The starting design is a nanobody against the flavin prenyltransferase UbiX from a Candidatus Bathyarchaeota archaeon. Its CDR2 loop lies against the target's surface, with CDR1 and CDR3 alongside. The structures and binding effects described here all come from a predictive model, not from experiments.

Target sequence: MRIIIGITGASGMIYAWRLLEVLRQKMLEVYVIMTHPAEKILIHELSKKPSEVYALATGYYDIDDLTSPIASGSQNFDAMVIVPCSMASAAAIANGISKNLLLRVADISLKEGRKLILVPRETPLSVIHLTNLLKIARAGAIVMPATPAFYHNPQEIKDLVDFIVGRILQRLGLNQELFEPWKGKII

Starting nanobody: QVQLVESGGGLVQAGDSLTLSCAASGRLSSIYAMGWFRQHPGKEREFVASITWKYGVEYYADSVKGRFTISRDDVKNMVYLQMNSLKPEDTAVYYCAAAERPYNLRASEYYDYWGQGTQVTVSS

Structure prediction before any mutation:
């Protein structure tokens, strides 16, 4: 299984980092595409360089390389996850704007019917944001906001992150052991 | 289009260090990454290490992590493999390879150019 992880300029770099850590333990090909704004937020939030993110992956693509194999169709992929997904990237995807490699791969995912998961992190949401997310959902993508549940009794930030990462794994068709599924109110 | 020449192989004792060199020539502007693979007697070729050109991202096989270091010299068009704490199981023919595209850099089928190989023998 070959997965593209898109990382865009929104708060929540810990979700991308943790997802890459978890995916590294699986027999998968994982490639990263990171926007320039995301690089700055990565350094600010996690004190990590882009090269540390790329080292968790099988490889990476340059955001500016529109001649990349994944843009030309000479390299196939099974799924794309955009985590975190900025509202600017969501707007571009919703309106068919593909001016960089990340947006081009998202466009290919929609037109080829490949799995596309967006993890927005924005609060509050405007009508414009909601309209764009609705367009993306109607186009067949999974819109999975970074809104973790608390029923698994989280004790630290990692537990909240692992809820979202575990949900991403489930939608990719992968097993997850990061959180206990809801079993109902009474055992 | 791209030619790769390994050097620095030889016979060493367990615990010794050795540095392999790979000289690259030809059309180098299209190279995304370079790496080292090795082939044990009677086995398939296996990944050792690779380094990307733009950001210098290093990848290692688990069996060599912490003992081997890949590096590059952009001016000389050289890639090096520093091998420390060598073990008899490191005995193999070591190949330098180059890839033009960001495919799986741990998989030999995605490398476009190959050297002739250099023998490393580690005696116990």
């Amino acid at each position: 299984m070959r997965i593209i992880i898109g990382i865009t300029g929104a708060s929540g770099m810990i979700y991308a980092w943790r997802l890459l850590e978890v995916l590294r333990q699986k027999m998968l090909e994982v490639y990263v595409i990171m926007t320039h704004p995301a690089e700055k937020i990565l350094i600010h939030e996690l004190s990590k360089k882009p090269s540390e993110v790329y080292a968790l992956a099988t490889g990476y693509y340059d955001i500016d390389d529109l001649t990349s194999p994944i843009a030309s169709g000479s390299q196939n992929f099974d799924a794309m996850v955009i985590v975190p997904c900025s509202m600017a990237s969501a707007a571009a995807i919703a309106n068919g704007i593909s001016k960089n490699l990340l947006l081009r791969v998202a466009d290919i995912s929609l037109k080829e019917g490949r799995k596309l998961i967006l993890v927005p992190r924005e609060t509050p949401l405007s009508v414009i944001h909601l309209t764009n997310l609705l367009k993306i959902a109607r186009a067949g993508a999974i819109v999975m906001p970074a809104t973790p549940a608390f029923y698994h009794n989280p004790q630290e930030i990692k537990d909240l992150v692992d809820f979202i990462v575990g949900r991403i794994l489930q939608r990719l068709g992968l097993n997850q052991e990061l959180f206990e599924p809801w079993k109902g109110k009474i055992i | 289009q791209v030619q790769l020449v390994e050097s620095g192989g030889g016979l060493v004792q367990a615990g010794d260090s050795l540095t392999l060199s790979c000289a690259a020539s030809g059309r180098l502007s299209s190279i995304y990454a370079m790496g080292w693979f090795r082939q044990h007697p009677g086995k398939e070729r296996e990944f050792v290490a690779s380094i990307t050109w733009k950001y210098g991202v290093e990848y290692y096989a688990d069996s060599v992590k912490g003992r081997f270091t890949i590096s590059r010299d952009d001016v000389k068009n050289m890639v090096y493999l520093q091998m420390n704490s060598l073990k008899p199981e490191d005995t193999a023919v070591y190949y330098c390879a180059a890839a033009e595209r960001p495919y799986n850099l741990r998989a030999s089928e995605y490398y476009d150019y190959w050297g002739q190989g250099t023998q490393v023998t580690v005696s116990s």

Numbering runs sequentially along each chain, without an antibody scheme. CDR1 and CDR2 meet around the target's Y60, while CDR3 reaches the target's Y31, Y61 and P69. Every substitution is in the nanobody, and each mutant is made from and compared with the reference, the best design so far.

## N104M

N104 in CDR3 touches the target's E29 and T58, and its backbone hydrogen-bonds to Y31. What does N104M do?

The mutant is a poorer predicted binder. The model cannot place it reliably, so contacts offer no explanation.

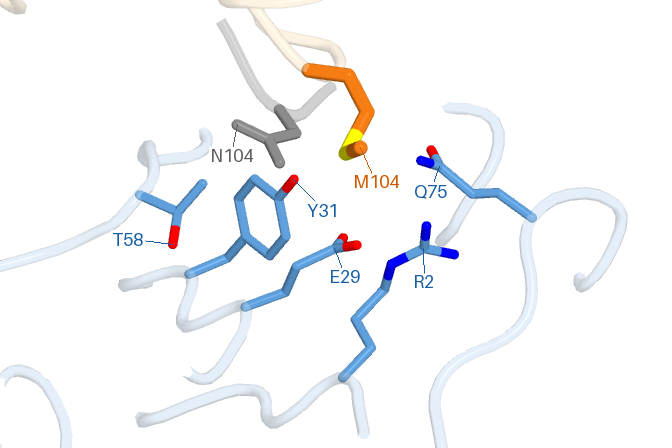
N104M near target R2, E29, Y31, T58 and Q75, with the old side chain gray, the new one orange and target residues blue. These views use one predicted model apiece and draw its polar contacts as dashes; the text counts only contacts that most of the models share.

## Y59L

Y59 in CDR2 hydrogen-bonds to the backbone of target Y54 and rests on A55. How does Y59L compare?

It is a poorer predicted binder, with an uncertain pose. Leucine has no hydroxyl, so it may forfeit that bond.

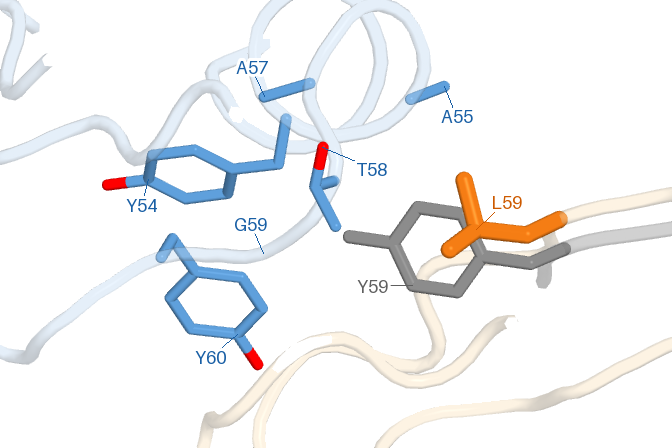
Y59L near target Y54, A55 and Y60.

## T52L

T52 in CDR2 lies against target Y60 and hydrogen-bonds to it. What follows from T52L?

A poorer predicted binder results, with no dependable placement. Leucine is bulkier and its side chain cannot hydrogen-bond; either could matter.

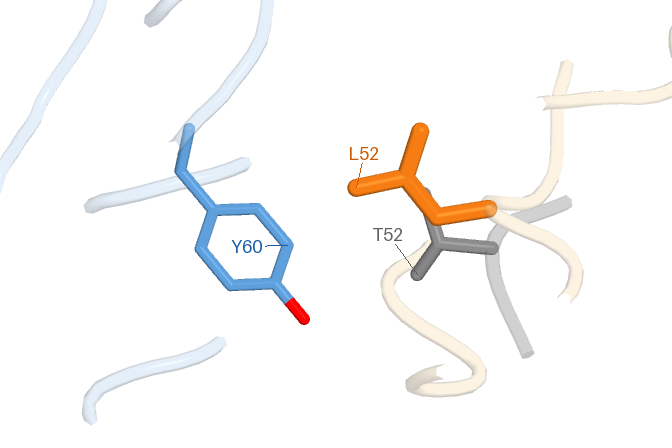
T52L beside target Y60.

## Y32S/Y103G

Y32 in CDR1 touches target Y60 and hydrogen-bonds to its backbone, while Y103 in CDR3 contacts target P69 and Q75. How does Y32S/Y103G fare?

This mutant is a better predicted binder and becomes the reference. S32 makes no consistent contact, but G103 forms a backbone-to-backbone hydrogen bond with target Y60. Nanobody Y55 gains a hydrogen bond to target E39, and R101 a salt bridge to target D65, while contacts of nanobody Y59, P102 and N104 shift. Removing bulk may let the loops settle differently, though neither substitution can be credited alone.

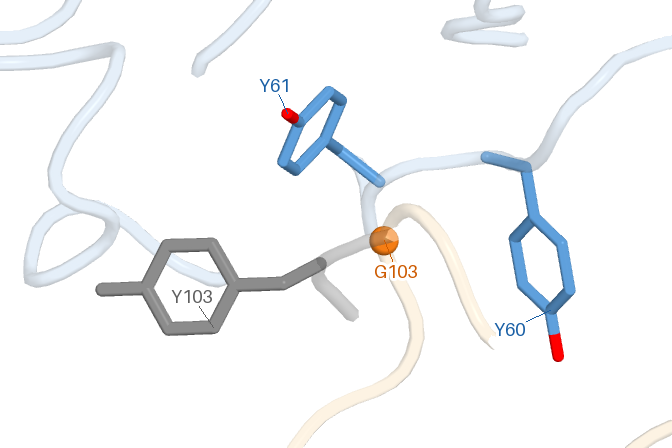
Y103G near target Y60 and Y61, with the old binder superimposed on the new pose.

## N104M with S32 and G103

N104 now touches and hydrogen-bonds to target Y31. What does N104M do in this setting?

Here it yields a better predicted binder, the new reference. M104 reaches across target R2, Y31, Y61 and Q75, and nanobody Y59 gains contact with target T58 and G59, although Y110 loses a hydrogen bond to target Q75. Flexible, nonpolar methionine probably fills a space that is accessible only in the rearranged interface, which would explain its opposite effect earlier.

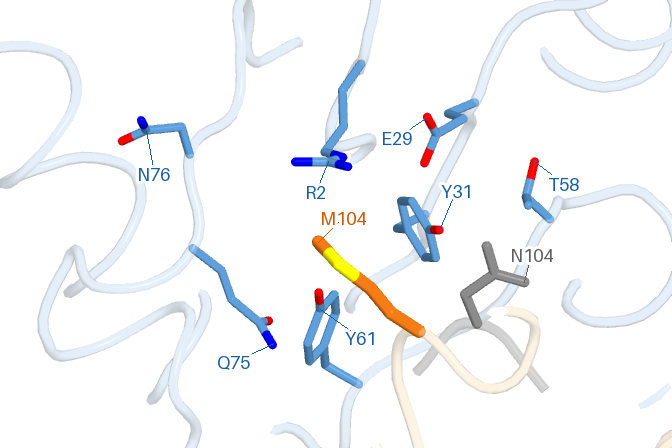
N104M near target R2, Y31, Y61 and Q75.

## Y55F

Y55 in CDR2 hydrogen-bonds to target E39 and nestles against P50, Y54 and Y60. What happens when Y55F removes its hydroxyl?

The mutant is a comparable predicted binder, and the reference stays. F55 keeps the ring contacts, suggesting that the bond to E39 adds little.

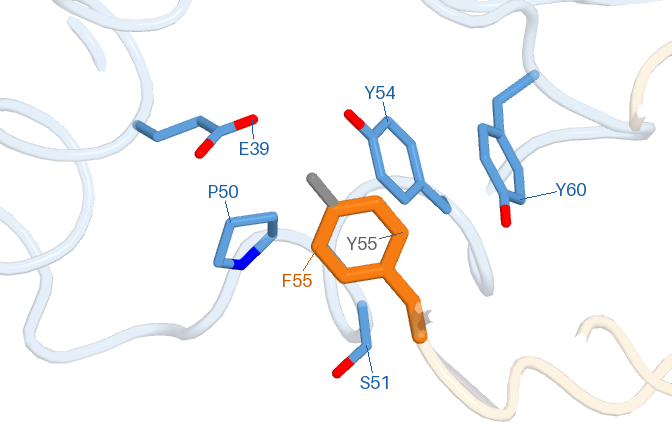
Y55F near target E39, P50, Y54 and Y60.

## Y59M

Y59 still hydrogen-bonds to the backbone of target Y54 and now lies along T58 and G59. What comes of Y59M?

It gives a far poorer predicted binder that cannot be positioned with confidence. Like leucine, methionine lacks both ring and hydroxyl, so either feature may be needed.

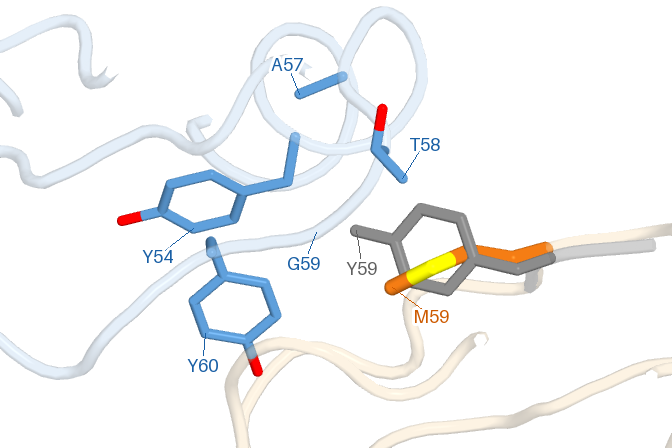
Y59M near target Y54, T58 and G59.

## V57M

V57 in CDR2 sits among target S51, Y54, A55 and Y60. How does the longer side chain of V57M fare?

The mutant is a far poorer predicted binder. M57 touches the same residues, and nanobody Y55 loses its apparently dispensable bond to target E39. These contacts do not explain so large a drop, though crowding is plausible.

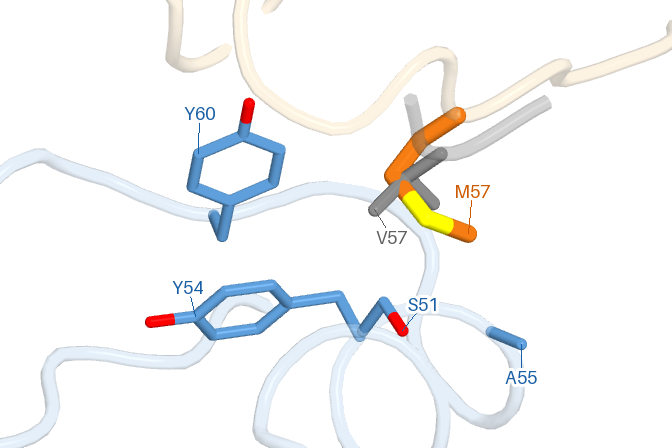
V57M among target S51, Y54, A55 and Y60.

## Y55V

Y55 spans target E39, P50, Y54 and Y60. What is the effect of Y55V?

The result is a far poorer predicted binder. V55 touches only target S51 and is probably too short to reach the surface the ring covers.

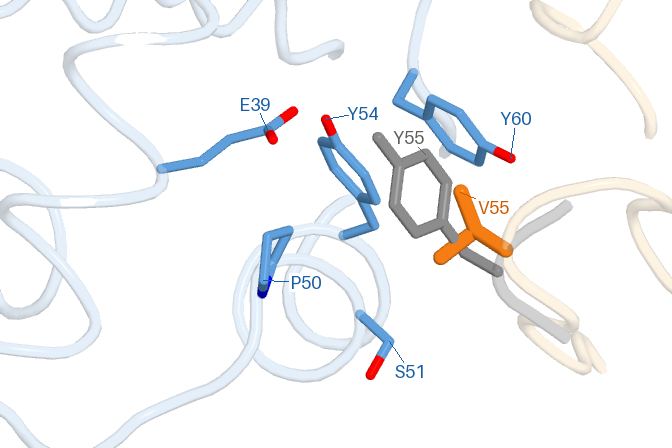
Y55V near target P50, S51, Y54 and Y60.

## Y55M

Y55M puts a long, flexible side chain in place of the ring against target P50, Y54 and Y60. How does it compare?

It is a poorer predicted binder, though it falls less than the valine mutant. M55 contacts target S51 and Y54 but misses P50 and Y60, so length seems to replace a flat ring only partly.

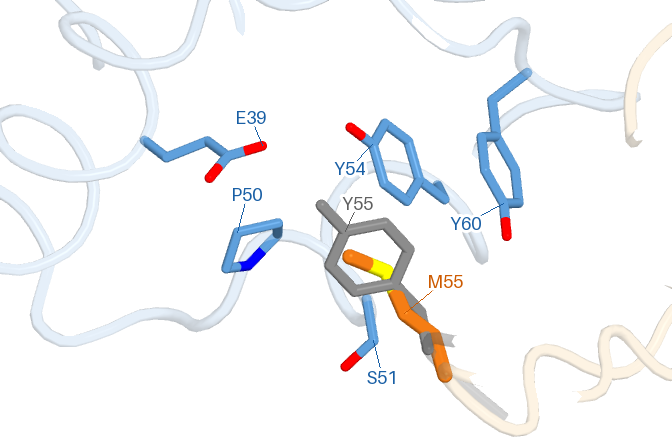
Y55M near target P50, S51, Y54 and Y60.

## R106F

R106 in CDR3 only grazes target T58. What does R106F bring?

It makes a poorer predicted binder, even though F106 contacts target E29, Y31 and T58. Added contact does not account for this; perhaps a nonpolar ring suits the charged E29 less well than arginine does.

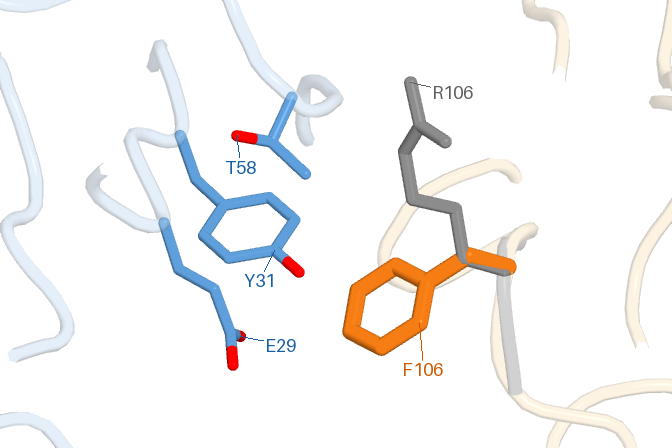
R106F near target E29, Y31 and T58.

## G103S

G103 hydrogen-bonds backbone to backbone with target Y60. What happens when G103S adds a small side chain?

The mutant is a poorer predicted binder. S103 touches target Y61, but the bond to Y60 disappears, as does contact between nanobody M104 and target R2. Even serine may obstruct the backbone's close approach.

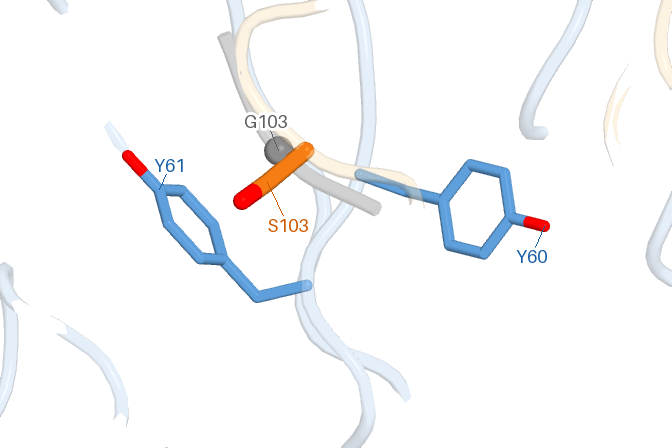
G103S near target Y60 and Y61.

## Y55R

Y55R places a positive charge where tyrosine bonds to target E39 and covers P50, Y54 and Y60. How does that turn out?

It produces a far poorer predicted binder with no trustworthy pose. Any attraction to E39 apparently fails to compensate for the missing ring.

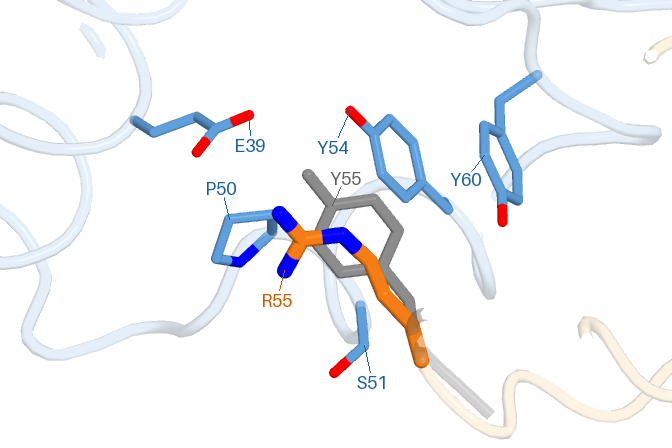
Y55R, superimposed on the earlier design's pose, near target E39, P50, Y54 and Y60.

## G103F

G103F introduces a ring where glycine's backbone meets target Y60. What is the outcome?

This is a far poorer predicted binder. F103 contacts target Y61 and P69, but the backbone bond is gone; nanobody R101 also loses target S68, and M104 loses R2 and Q75. Together with serine, this suggests that more bulk displaces the loop further.

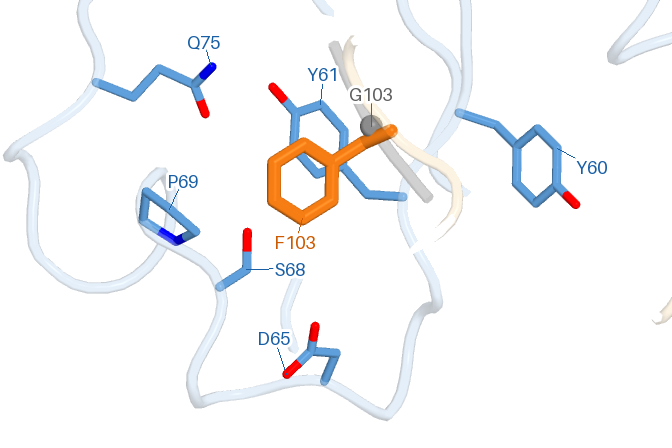
G103F near target Y60, Y61, P69 and Q75.

## W53R/M104N

W53 in CDR2 has no lasting target contact, while M104 touches target R2, Y31, Y61 and Q75. What does W53R/M104N do?

The pair makes a far poorer predicted binder. R53 likewise stays clear, N104 contacts only target Y31, and nanobody Y59 leaves target T58 and G59, although K54 gains a salt bridge to target D62. Losing methionine probably contributes, given its earlier benefit, but W53R is never tested alone.

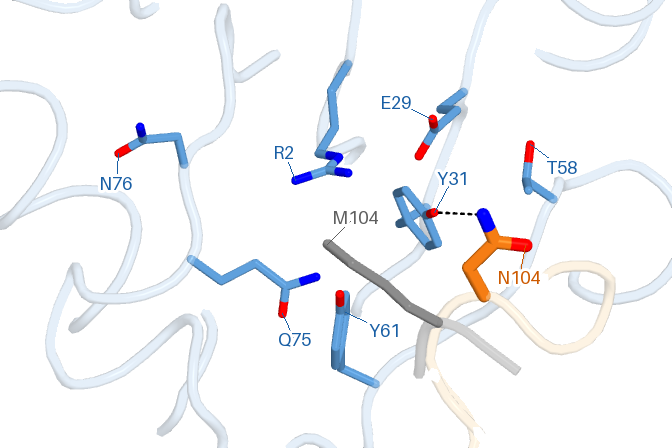
M104N near target R2, Y31, Y61 and Q75.

## Y110V

Y110 in CDR3 brushes target Y61, P69 and Q75. How does Y110V compare?

It is about as good a predicted binder, and is not carried forward. V110 merely skims target Q75, which suggests that this position is peripheral.

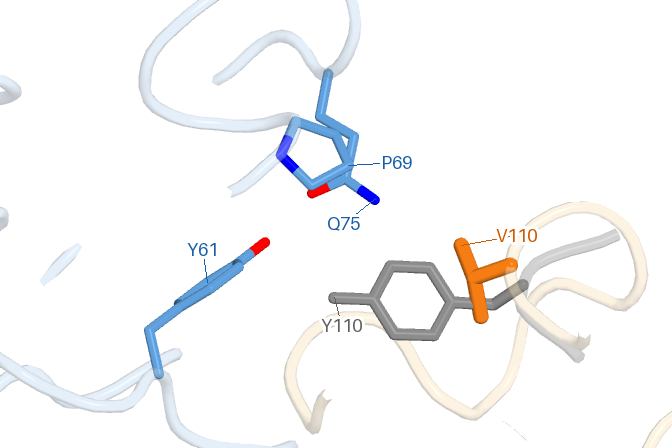
Y110V near target Y61, P69 and Q75.

## P102V

P102 in CDR3 rests against target Y60. What does P102V change?

The mutant is a better predicted binder and becomes the reference. V102 keeps Y60 and adds target Y61 and D62. Its branched side chain, and a backbone freed from proline's ring, may fit this stretch more closely.

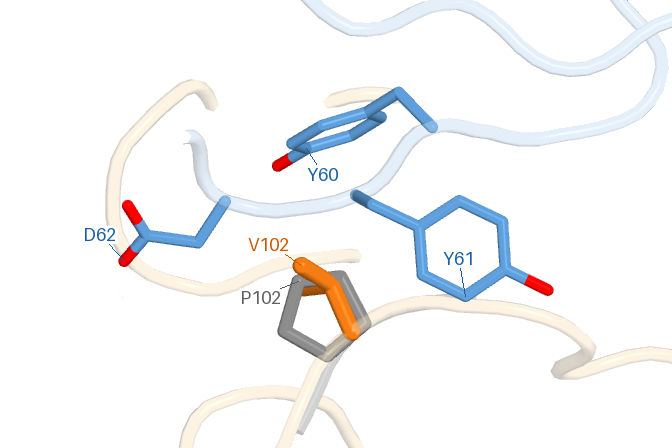
P102V beside target Y60, Y61 and D62.

## V57T

V57 contacts target S51, Y54, A55 and Y60. What comes of V57T, which swaps a methyl for a hydroxyl?

A poorer predicted binder emerges. T57 retains only target Y54 and A55. Since its shape is similar, polarity is the likely cost; with the methionine result, this points to a compact, nonpolar site.

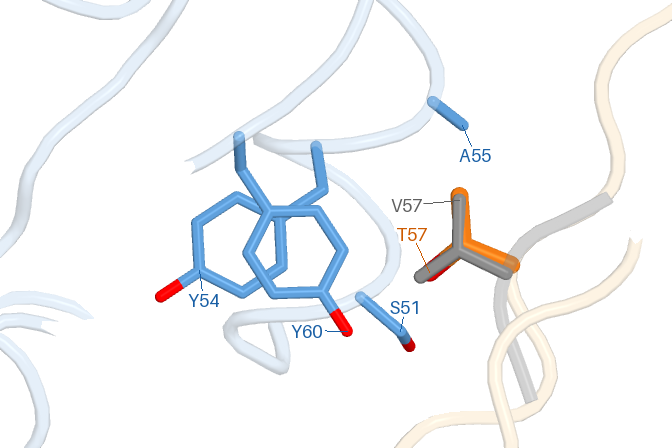
V57T among target S51, Y54, A55 and Y60.

## What the target favors

The best design carries Y32S/P102V/Y103G/N104M. It is a far better predicted binder than the starting nanobody, and its interface is modelled with confidence.

Final nanobody: QVQLVESGGGLVQAGDSLTLSCAASGRLSSISAMGWFRQHPGKEREFVASITWKYGVEYYADSVKGRFTISRDDVKNMVYLQMNSLKPEDTAVYYCAAAERVGMLRASEYYDYWGQGTQVTVSS

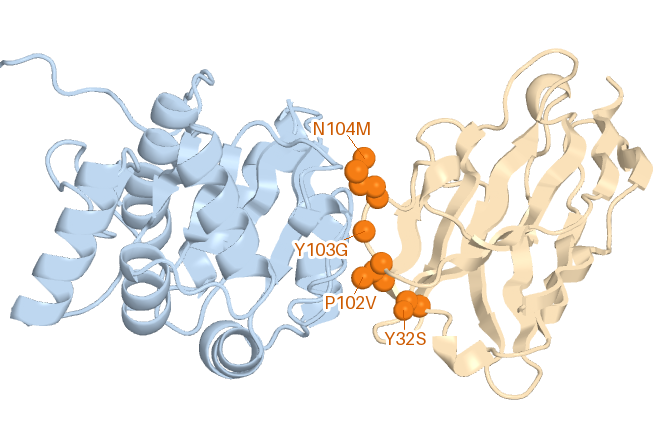
The final complex, with the target pale blue, the nanobody pale orange and side chains that differ from the start as orange spheres.

The predictions favor surrounding the target's Y60 with CDR2 and CDR3. In CDR2, they prefer threonine at 52 to hydrogen-bond with target Y60, an aromatic ring at 55 against P50, Y54 and Y60, compact nonpolar valine at 57, and tyrosine at 59 to reach the backbone of Y54.

In CDR3, they favor valine at 102 along target Y60 to D62, glycine at 103 for backbone pairing with Y60 and, once S32 and G103 are present, methionine at 104 against R2, Y31, Y61 and Q75. Nanobody R101 supplies a salt bridge to target D65, though it is never varied, and position 110 tolerates valine.

The predictions argue against leucine at 52, replacing the rings at 55 or 59 with nonaromatic side chains, lengthening or adding polarity at 57, adding a side chain at 103, and phenylalanine at 106.